# Fitting a helical minibinder to a DUF4174 protein

A phenylalanine sits in a loop of the target, a DUF4174 domain-containing protein, offering an oily ring amid acidic neighbours. A 66-residue minibinder lays its first helix across this site.

Target sequence: MKGFGLVVFLLVLYADTITLEDLRWKHRVLFVFPPEEQPDSFFWEVSDSLLVSFSERDLLYFVFEDSVLSNSDYTFEPLYREFLRKKYVLGSKDLCWVLIGKDGGSKMRREGSLPDWDELFGVIDAMPMRVREMGRMVGS

Starting binder: QHHRPFADMTPEEQMAVEIVKFRIRQTKHMMPKLARRAPTDGEAARQLVEAAATLPALLRELDRLR

Co-folded model of the target and the binder:
């Protein structure tokens, strides 16, 4: 009885554990890797209007610190987080972020500054799939 | 005790719920970082006190919206 309850509890917790492939064709993704120096001084801050703008574009972000901060309830396994860091940080010690399209491809990468949101949204809104999404909302 | 299913909410209500849920996640994420700095940083100590006061209000707002 006790072991059954623990197993059910653990299975529920893993229901929100994903890989990047699980988001393909559903979400655009922003990976944010804070600077190595003074990590407790880095604070990810987004306005309510930005959260709406992210939702309109199916954009999920993940800020990789001791835990992962997101605008979703999704999480990654710890070893998978290390895989993502190795793949996208590319030796940077400074703040690094990467925009991943719905096709799973890297579309934009910057080091040393937070995203310029107008620039980021301009890149997203020019993507062929995003243009079709916006045409469906208007045309429908 | 009894909350509406998320799917029964309007798009506007759904967004309001998601914003409050994010603010809760953000506040919980910030608190240990602020606590590590607070012994040597008075601004971090003040922000930690504000976060601790804010979190219950956010939880009540989430319950109100659901």
């Amino acid at each position: 009885m006790k072991g059954f309850g623990l197993v059910v509890f653990l299975l529920v917790l893993y229901a929100d554990t994903i890989t990047l492939e699980d988001l393909r064709w559903k979400h655009r993704v922003l990976f944010v890797f804070p600077p190595e120096e003074q990590p407790d001084s880095f604070f990810w801050e987004v306005s309510d209007s930005l959260l709406v703008s992210f939702s309109e574009r199916d954009l999920l972000y993940f800020v990789f610190e001791d835990s992962v901060l997101s605008n979703s309830d999704y999480t990654f396994e710890p070893l998978y987080r290390e895989f993502l860091r190795k793949k996208y940080v590319l030796g940077s010690k400074d703040l690094c972020w990467v925009l991943i399209g719905k096709d799973g491809g890297s579309k934009m990468r910057r080091e040393g500054s937070l995203p310029d949101w107008d620039e980021l949204f301009g890149v997203i809104d020019a993507m062929p799939m995003r243009v079709r999404e916006m045409g469906r909302m208007v045309g429908s | 005790q009894h909350h509406r299913p998320f799917a029964d909410m309007t798009p506007e209500e759904q967004m309001a719920v998601e914003i409050v849920k994010f603010r809760i996640r953000q506040t919980k994420h910030m608190m240990p970082k602020l606590a590590r700095r607070a012994p040597t940083d008075g601004e971090a100590a003040r922000q930690l006190v504000e976060a601790a006061a804010t979190l219950p209000a956010l939880l009540r707002e989430l319950d109100r919206l659901r």

All structures and outcomes here come from computation, not from experiment.

The ring belongs to target F43, which initially meets binder M30, K33 and L34. Earlier in the helix, binder M15, I19 and F22 gather around target L51. Each variant is made from, and compared with, the working design, meaning the best one so far.

## 1. I19->R + R25->L

What happens when the first helix gains an arginine in one place and gives one up in another?

Prediction: Predicted affinity falls sharply. Binder I19 rests against target D48 and L51, while binder R25 pairs with target D73 and hydrogen-bonds to the backbone of S70 and N71. The variant cannot be placed reliably on the target. Losing either the nonpolar packing or the polar bonds could be responsible.

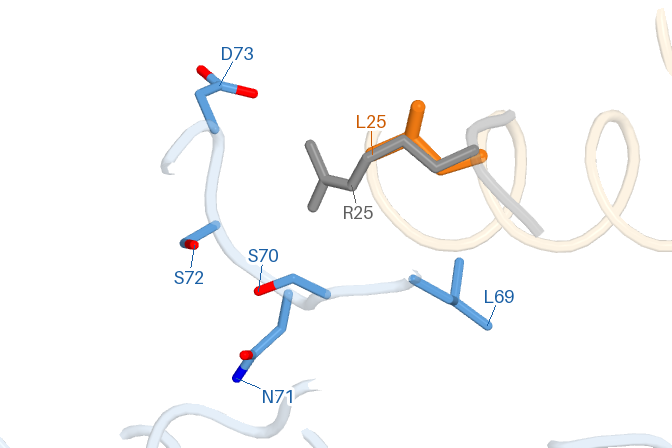
R25->L beside target S70, N71, S72 and D73, with the old side chain gray, the new one orange and target residues blue. Each close-up shows one of several predicted models, with close polar atoms joined by dashes; the text follows the consensus of the predictions, so the two can differ.

## 2. K33->R

Can arginine stand in for lysine at binder position 33?

Prediction: Predicted binding is reduced. Both side chains form a salt bridge with target E65 and bond to the F42 backbone. Arginine adds a backbone bond to target P39 but lacks lysine's packing against D40, F43 and E65. This suggests that the fit of the side chain matters as well as its charge.

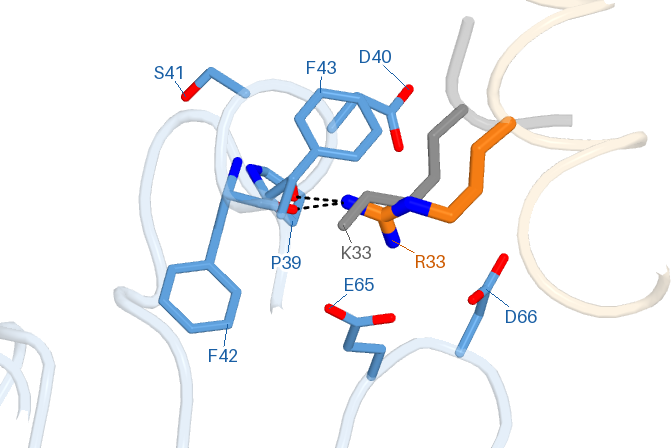
K33->R with target P39, D40, F42, F43 and E65.

## 3. K21->A + R36->L

What follows when two positive side chains on the first helix become nonpolar?

Prediction: The result is a large predicted loss. Binder K21 forms a salt bridge with target D73, and binder R36 does so with target D40 and D66. Neither replacement can pair with an acid, which may explain why no dependable binding arrangement emerges. The separate cost of each change is unknown.

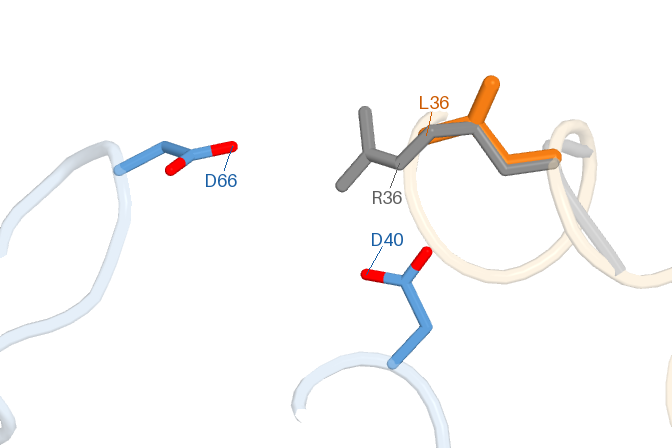
R36->L near target D40 and D66, with the variant laid onto the earlier design's pose.

## 4. Q26->K + H29->R

How does this acidic site respond to more positive charge in the middle of the helix?

Prediction: Predicted affinity is much lower. Binder Q26 hydrogen-bonds to target E45 and the W44 backbone, while binder H29 bonds to target E65 and S67 and touches L69. The variant's placement is too uncertain to read new contacts. Opposite charge alone is apparently not enough, perhaps because longer side chains cannot reproduce this geometry.

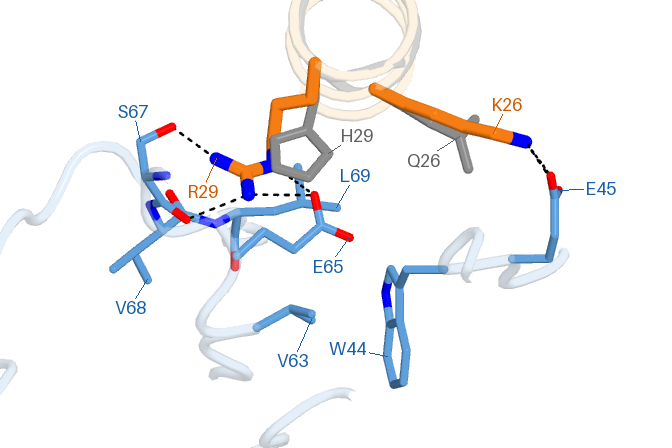
Q26->K + H29->R with target W44, E45, E65, S67 and L69.

## 5. R37->L

What does leucine do in place of arginine at the far end of the first helix?

Prediction: Predicted affinity rises. Binder R37 lies against target D40 and S41 without forming a salt bridge. Leucine keeps the contact with target D40 and reaches F43, where its hydrocarbon side chain plausibly helps shield the ring from water. This variant becomes the working design.

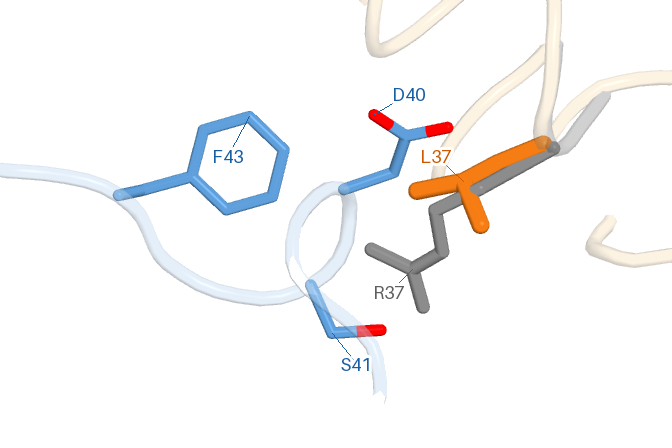
R37->L beside target D40, S41 and F43.

## 6. H29->Y

Does a larger aromatic ring suit binder position 29?

Prediction: The change is predicted to be deleterious. Like histidine, tyrosine bonds to target E65 and touches L69. It also engages target W44, through packing and a backbone hydrogen bond, but loses the bond to S67. Elsewhere, binder M15, F22 and R23 give up contacts with target S55, Y61 and V46, respectively. The bigger ring may nudge the helix out of position.

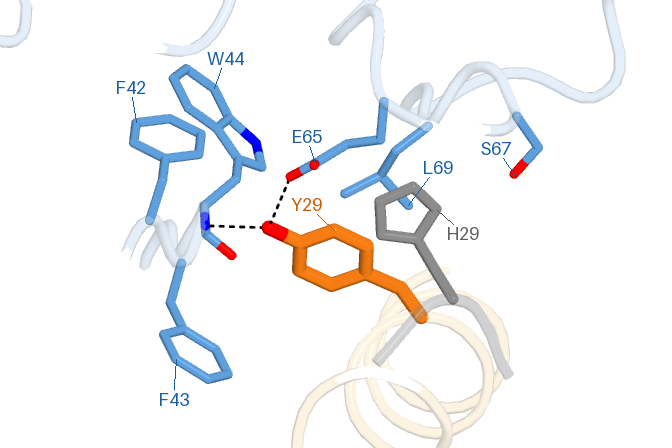
H29->Y among target W44, E65, S67 and L69.

## 7. E18->P

What is the effect of proline at the margin of the interface?

Prediction: Predicted binding is greatly reduced. Binder E18 only grazes target N71, and proline makes no lasting contact. However, binder M15 separates from target L51 and S55, and binder R25 loses a bond to the target S72 backbone. Proline lacks the backbone NH needed for helical hydrogen bonding, so distortion of the first helix is a likely cause.

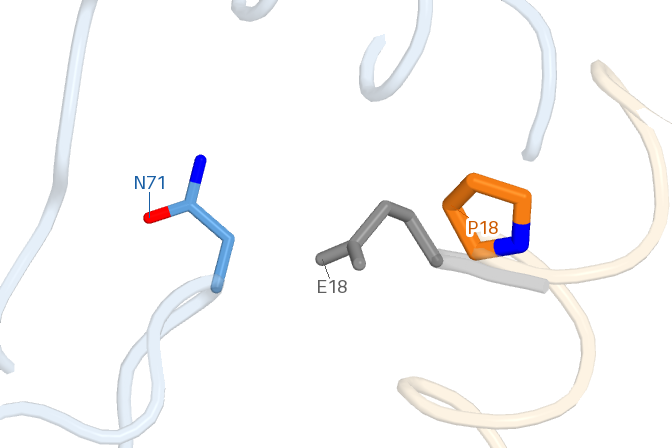
E18->P near target N71.

## 8. F22->V + M30->R

How does the binder fare with a smaller side chain at position 22 and a charged one at 30?

Prediction: There is a large predicted gain. Binder F22 contacts target V46, L51 and Y61, whereas valine meets L51 and N71. Binder R30 lies against target F43, as methionine did. Meanwhile, binder K21 loses its salt bridge to target D73, and binder R25 loses its backbone bonds to target S70 and N71.

These contacts do not readily explain the gain. Valine might let the helix settle differently, and arginine might suit the acidic surroundings, but neither is tested alone. Both changes join L37 in the working design.

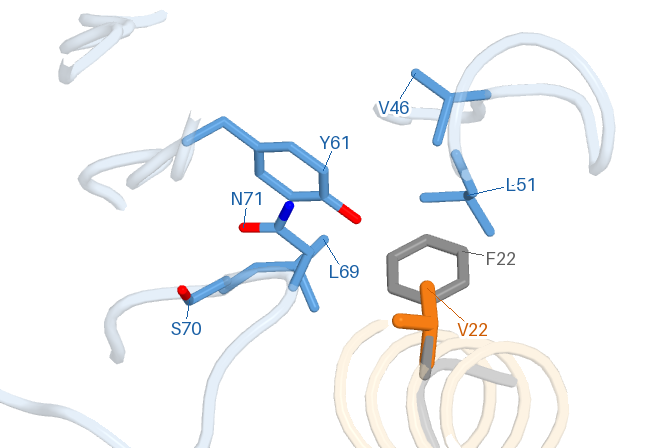
F22->V with target V46, L51, Y61 and N71.

## 9. K33->M

Is an uncharged chain of similar size equivalent to the binder's lysine?

Prediction: Predicted affinity is lower. Methionine touches only target D40, giving up the E65 salt bridge, the F42 backbone bond and the packing against F43. Binder L34 and L37 also come away from target F43. Lysine thus seems to help hold this end of the helix against the loop.

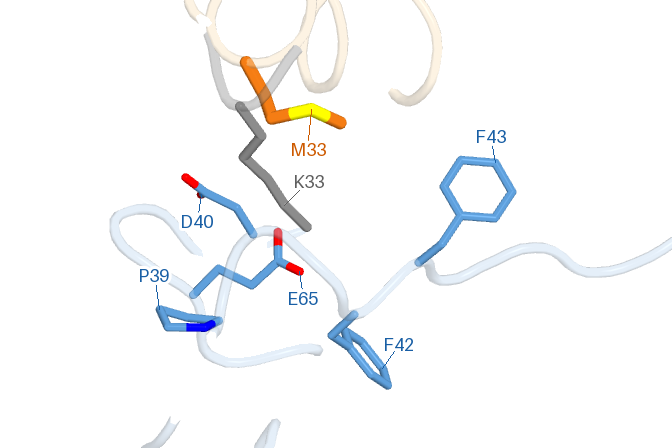
K33->M beside target D40, F42, F43 and E65.

## 10. H29->K + K33->Y

What if the binder carries its lysine a helical turn earlier, with tyrosine at position 33?

Prediction: The pair is predicted to be strongly deleterious. Binder H29 and K33 converge on target E65, through a hydrogen bond and a salt bridge respectively. With both replaced, the model finds no convincing placement. The relocated charge apparently cannot substitute for that arrangement, though either change could dominate the loss.

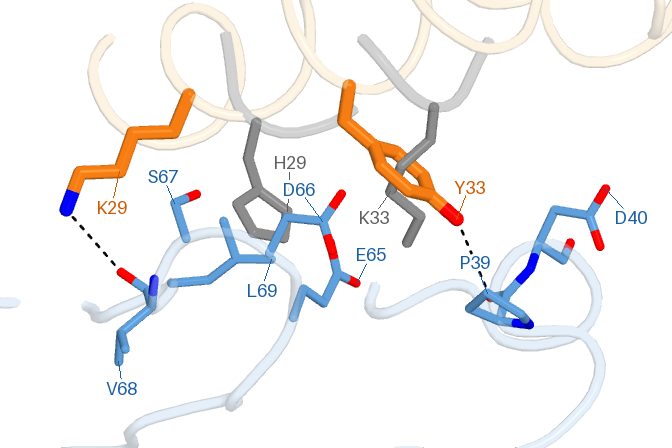
H29->K + K33->Y with target D40, E65, S67 and L69.

## 11. K33->E + L37->H

How do a charge reversal and a more polar side chain behave beside the target loop?

Prediction: Predicted affinity falls steeply. Binder E33 loses lysine's contacts and brings a negative charge close to target D40. Binder H37 does not maintain leucine's packing against target D40 and F43. Binder L34 also leaves that ring, and binder R36 loses its salt bridge to target D40. Repulsion and lost packing probably both contribute.

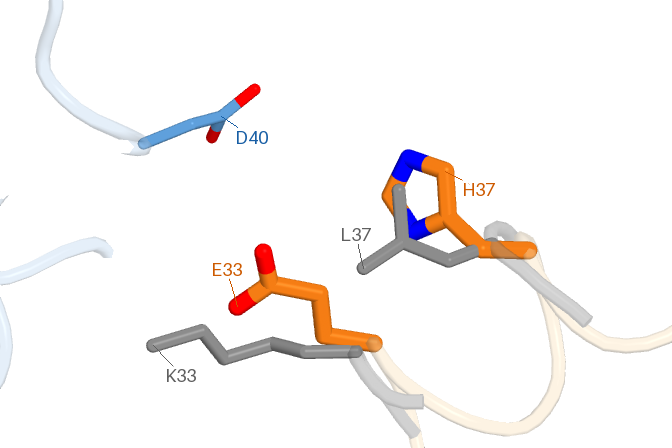
K33->E + L37->H near target D40, with the old binder laid onto the new pose.

## 12. L37->R

What does restoring the original arginine at binder position 37 do now?

Prediction: Predicted binding is essentially unchanged. Arginine gives up target F43 but still touches D40 and bonds to its backbone, while binder K21 regains its salt bridge with target D73. These exchanges may balance. Leucine's earlier advantage seems to depend on context, since binder positions 22 and 30 now differ. The working design keeps L37.

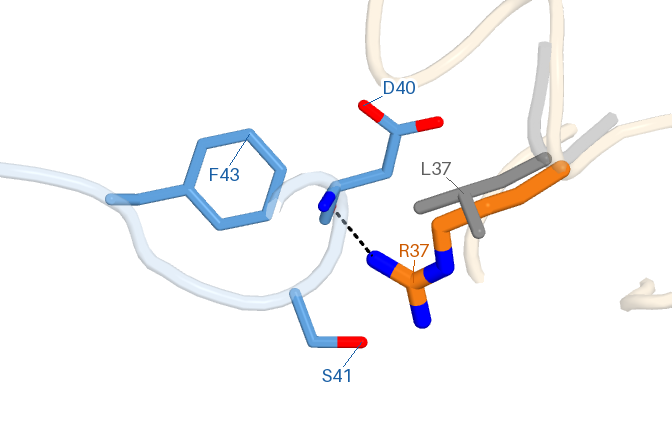
L37->R beside target D40, S41 and F43.

## 13. A53->K

Does an added positive charge on the binder's second helix matter?

Prediction: The change is predicted to be neutral. Neither alanine nor lysine makes a persistent target contact here, so the charge is probably too remote to count. The working design retains A53.

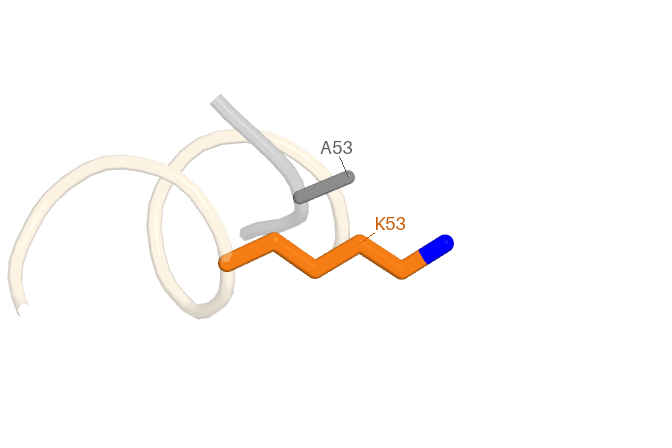
A53->K, with no target residue close enough to be drawn.

## 14. L37->R + R60->I

What if arginine returns to position 37 while the second helix trades an arginine for isoleucine?

Prediction: Predicted affinity stays about level. Binder R37 again exchanges packing against target F43 for a bond to the D40 backbone, and binder K21 again pairs with target D73. Binder position 60 stays out of the interface with either residue, consistent with the similar result for L37->R alone. Neither change is carried forward.

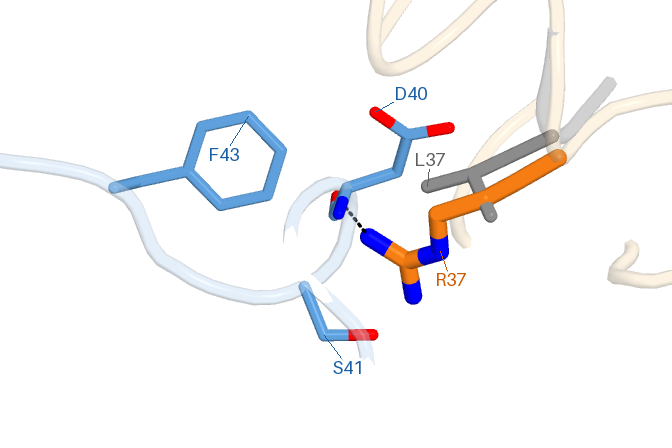
L37->R with target D40, S41 and F43.

## 15. Q26->V

How does a small nonpolar side chain compare with glutamine in the middle of the first helix?

Prediction: There is no clear predicted gain or loss. In the working design, binder Q26 now only brushes target W44, E45, V46 and L69, so there seems little to lose. Valine settles against target L69, and the salt bridge from binder K21 to target D73 returns, without evident benefit. Q26 stays.

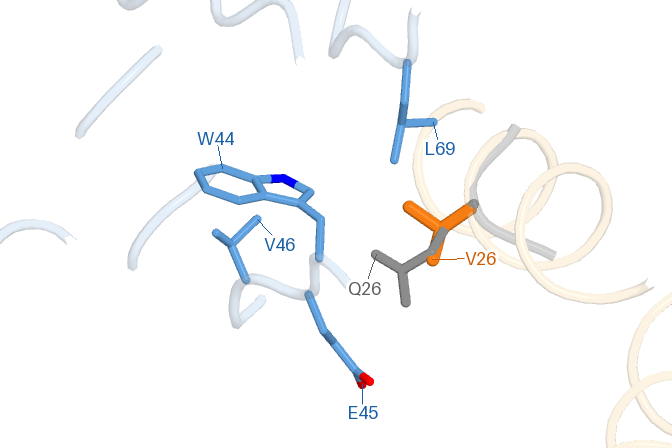
Q26->V among target W44, E45, V46 and L69.

## 16. R25->M + K33->H

Can methionine and histidine take over from two of the binder's basic residues?

Prediction: Predicted affinity is far lower. Binder M25 touches target L69 in place of arginine's S72 backbone bond and D73 salt bridge. Binder H33 keeps only the contact with target D40. Nearby, binder L34, R36 and L37 lose contacts with target F43, D66 and D40, respectively. Removing charge pairs at separate points may loosen the whole helix, although the share of each is unresolved.

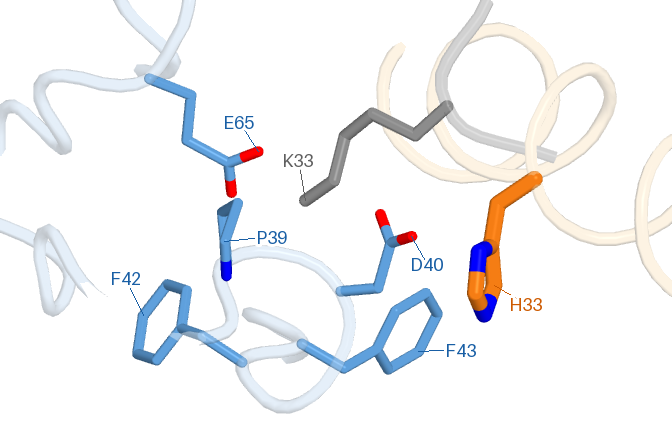
K33->H beside target D40, F42, F43 and E65.

## 17. L34->Y

What comes of offering target F43 an aromatic partner?

Prediction: Predicted binding is about the same. Tyrosine lies against target F43, as leucine does. Binder R30 gains a bond to the target W44 backbone, but binder L37 loses touch with target F43, suggesting an even trade. L34 is retained.

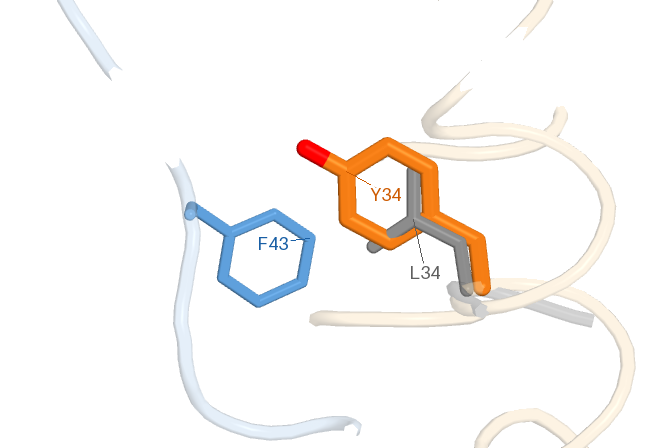
L34->Y next to target F43.

## What this target wants from a binder

The best design overall is variant 8, which carries F22->V + M30->R + R37->L. Its predicted affinity is far higher than that of the starting binder, and its interface is modelled with confidence.

Final binder: QHHRPFADMTPEEQMAVEIVKVRIRQTKHRMPKLARLAPTDGEAARQLVEAAATLPALLRELDRLR

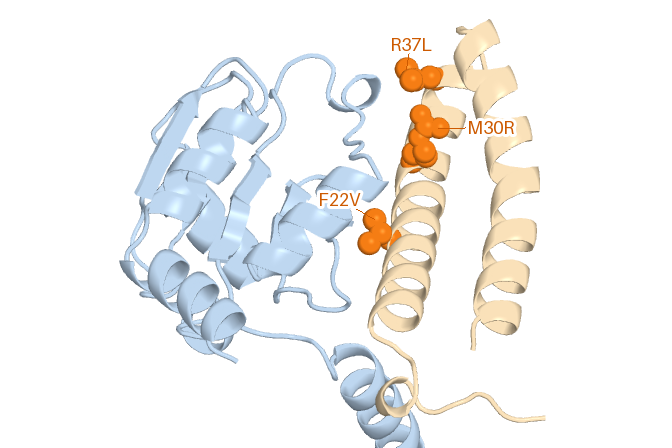
The whole final complex, with the target pale blue, the binder pale orange and side chains that differ from the start as orange spheres.

The predictions favor an unbroken helix with well-placed polar side chains. The clearest preferences are lysine at binder position 33, which pairs with target E65 while lying against F43, and histidine at binder position 29, which bonds to target E65 and S67. Binder R25 and R36 reach further target acids and appear worth keeping, though the evidence comes only from paired changes. Binder R23 pairs with target D48 but is untested.

Nonpolar contacts form two patches. Binder M15, I19 and V22 cover target L51, while binder R30, L34 and L37 join K33 around target F43. The predictions favor V22 and R30 as a pair. With those present, they tolerate tyrosine at binder position 34, arginine at 37 or valine at 26, and the changes tried on the second helix make little difference.

The predictions argue against proline within the binding helix, tyrosine at position 29, and replacing K33, even with arginine. On this acidic surface they favor positive charge where the side chain carrying it also fits.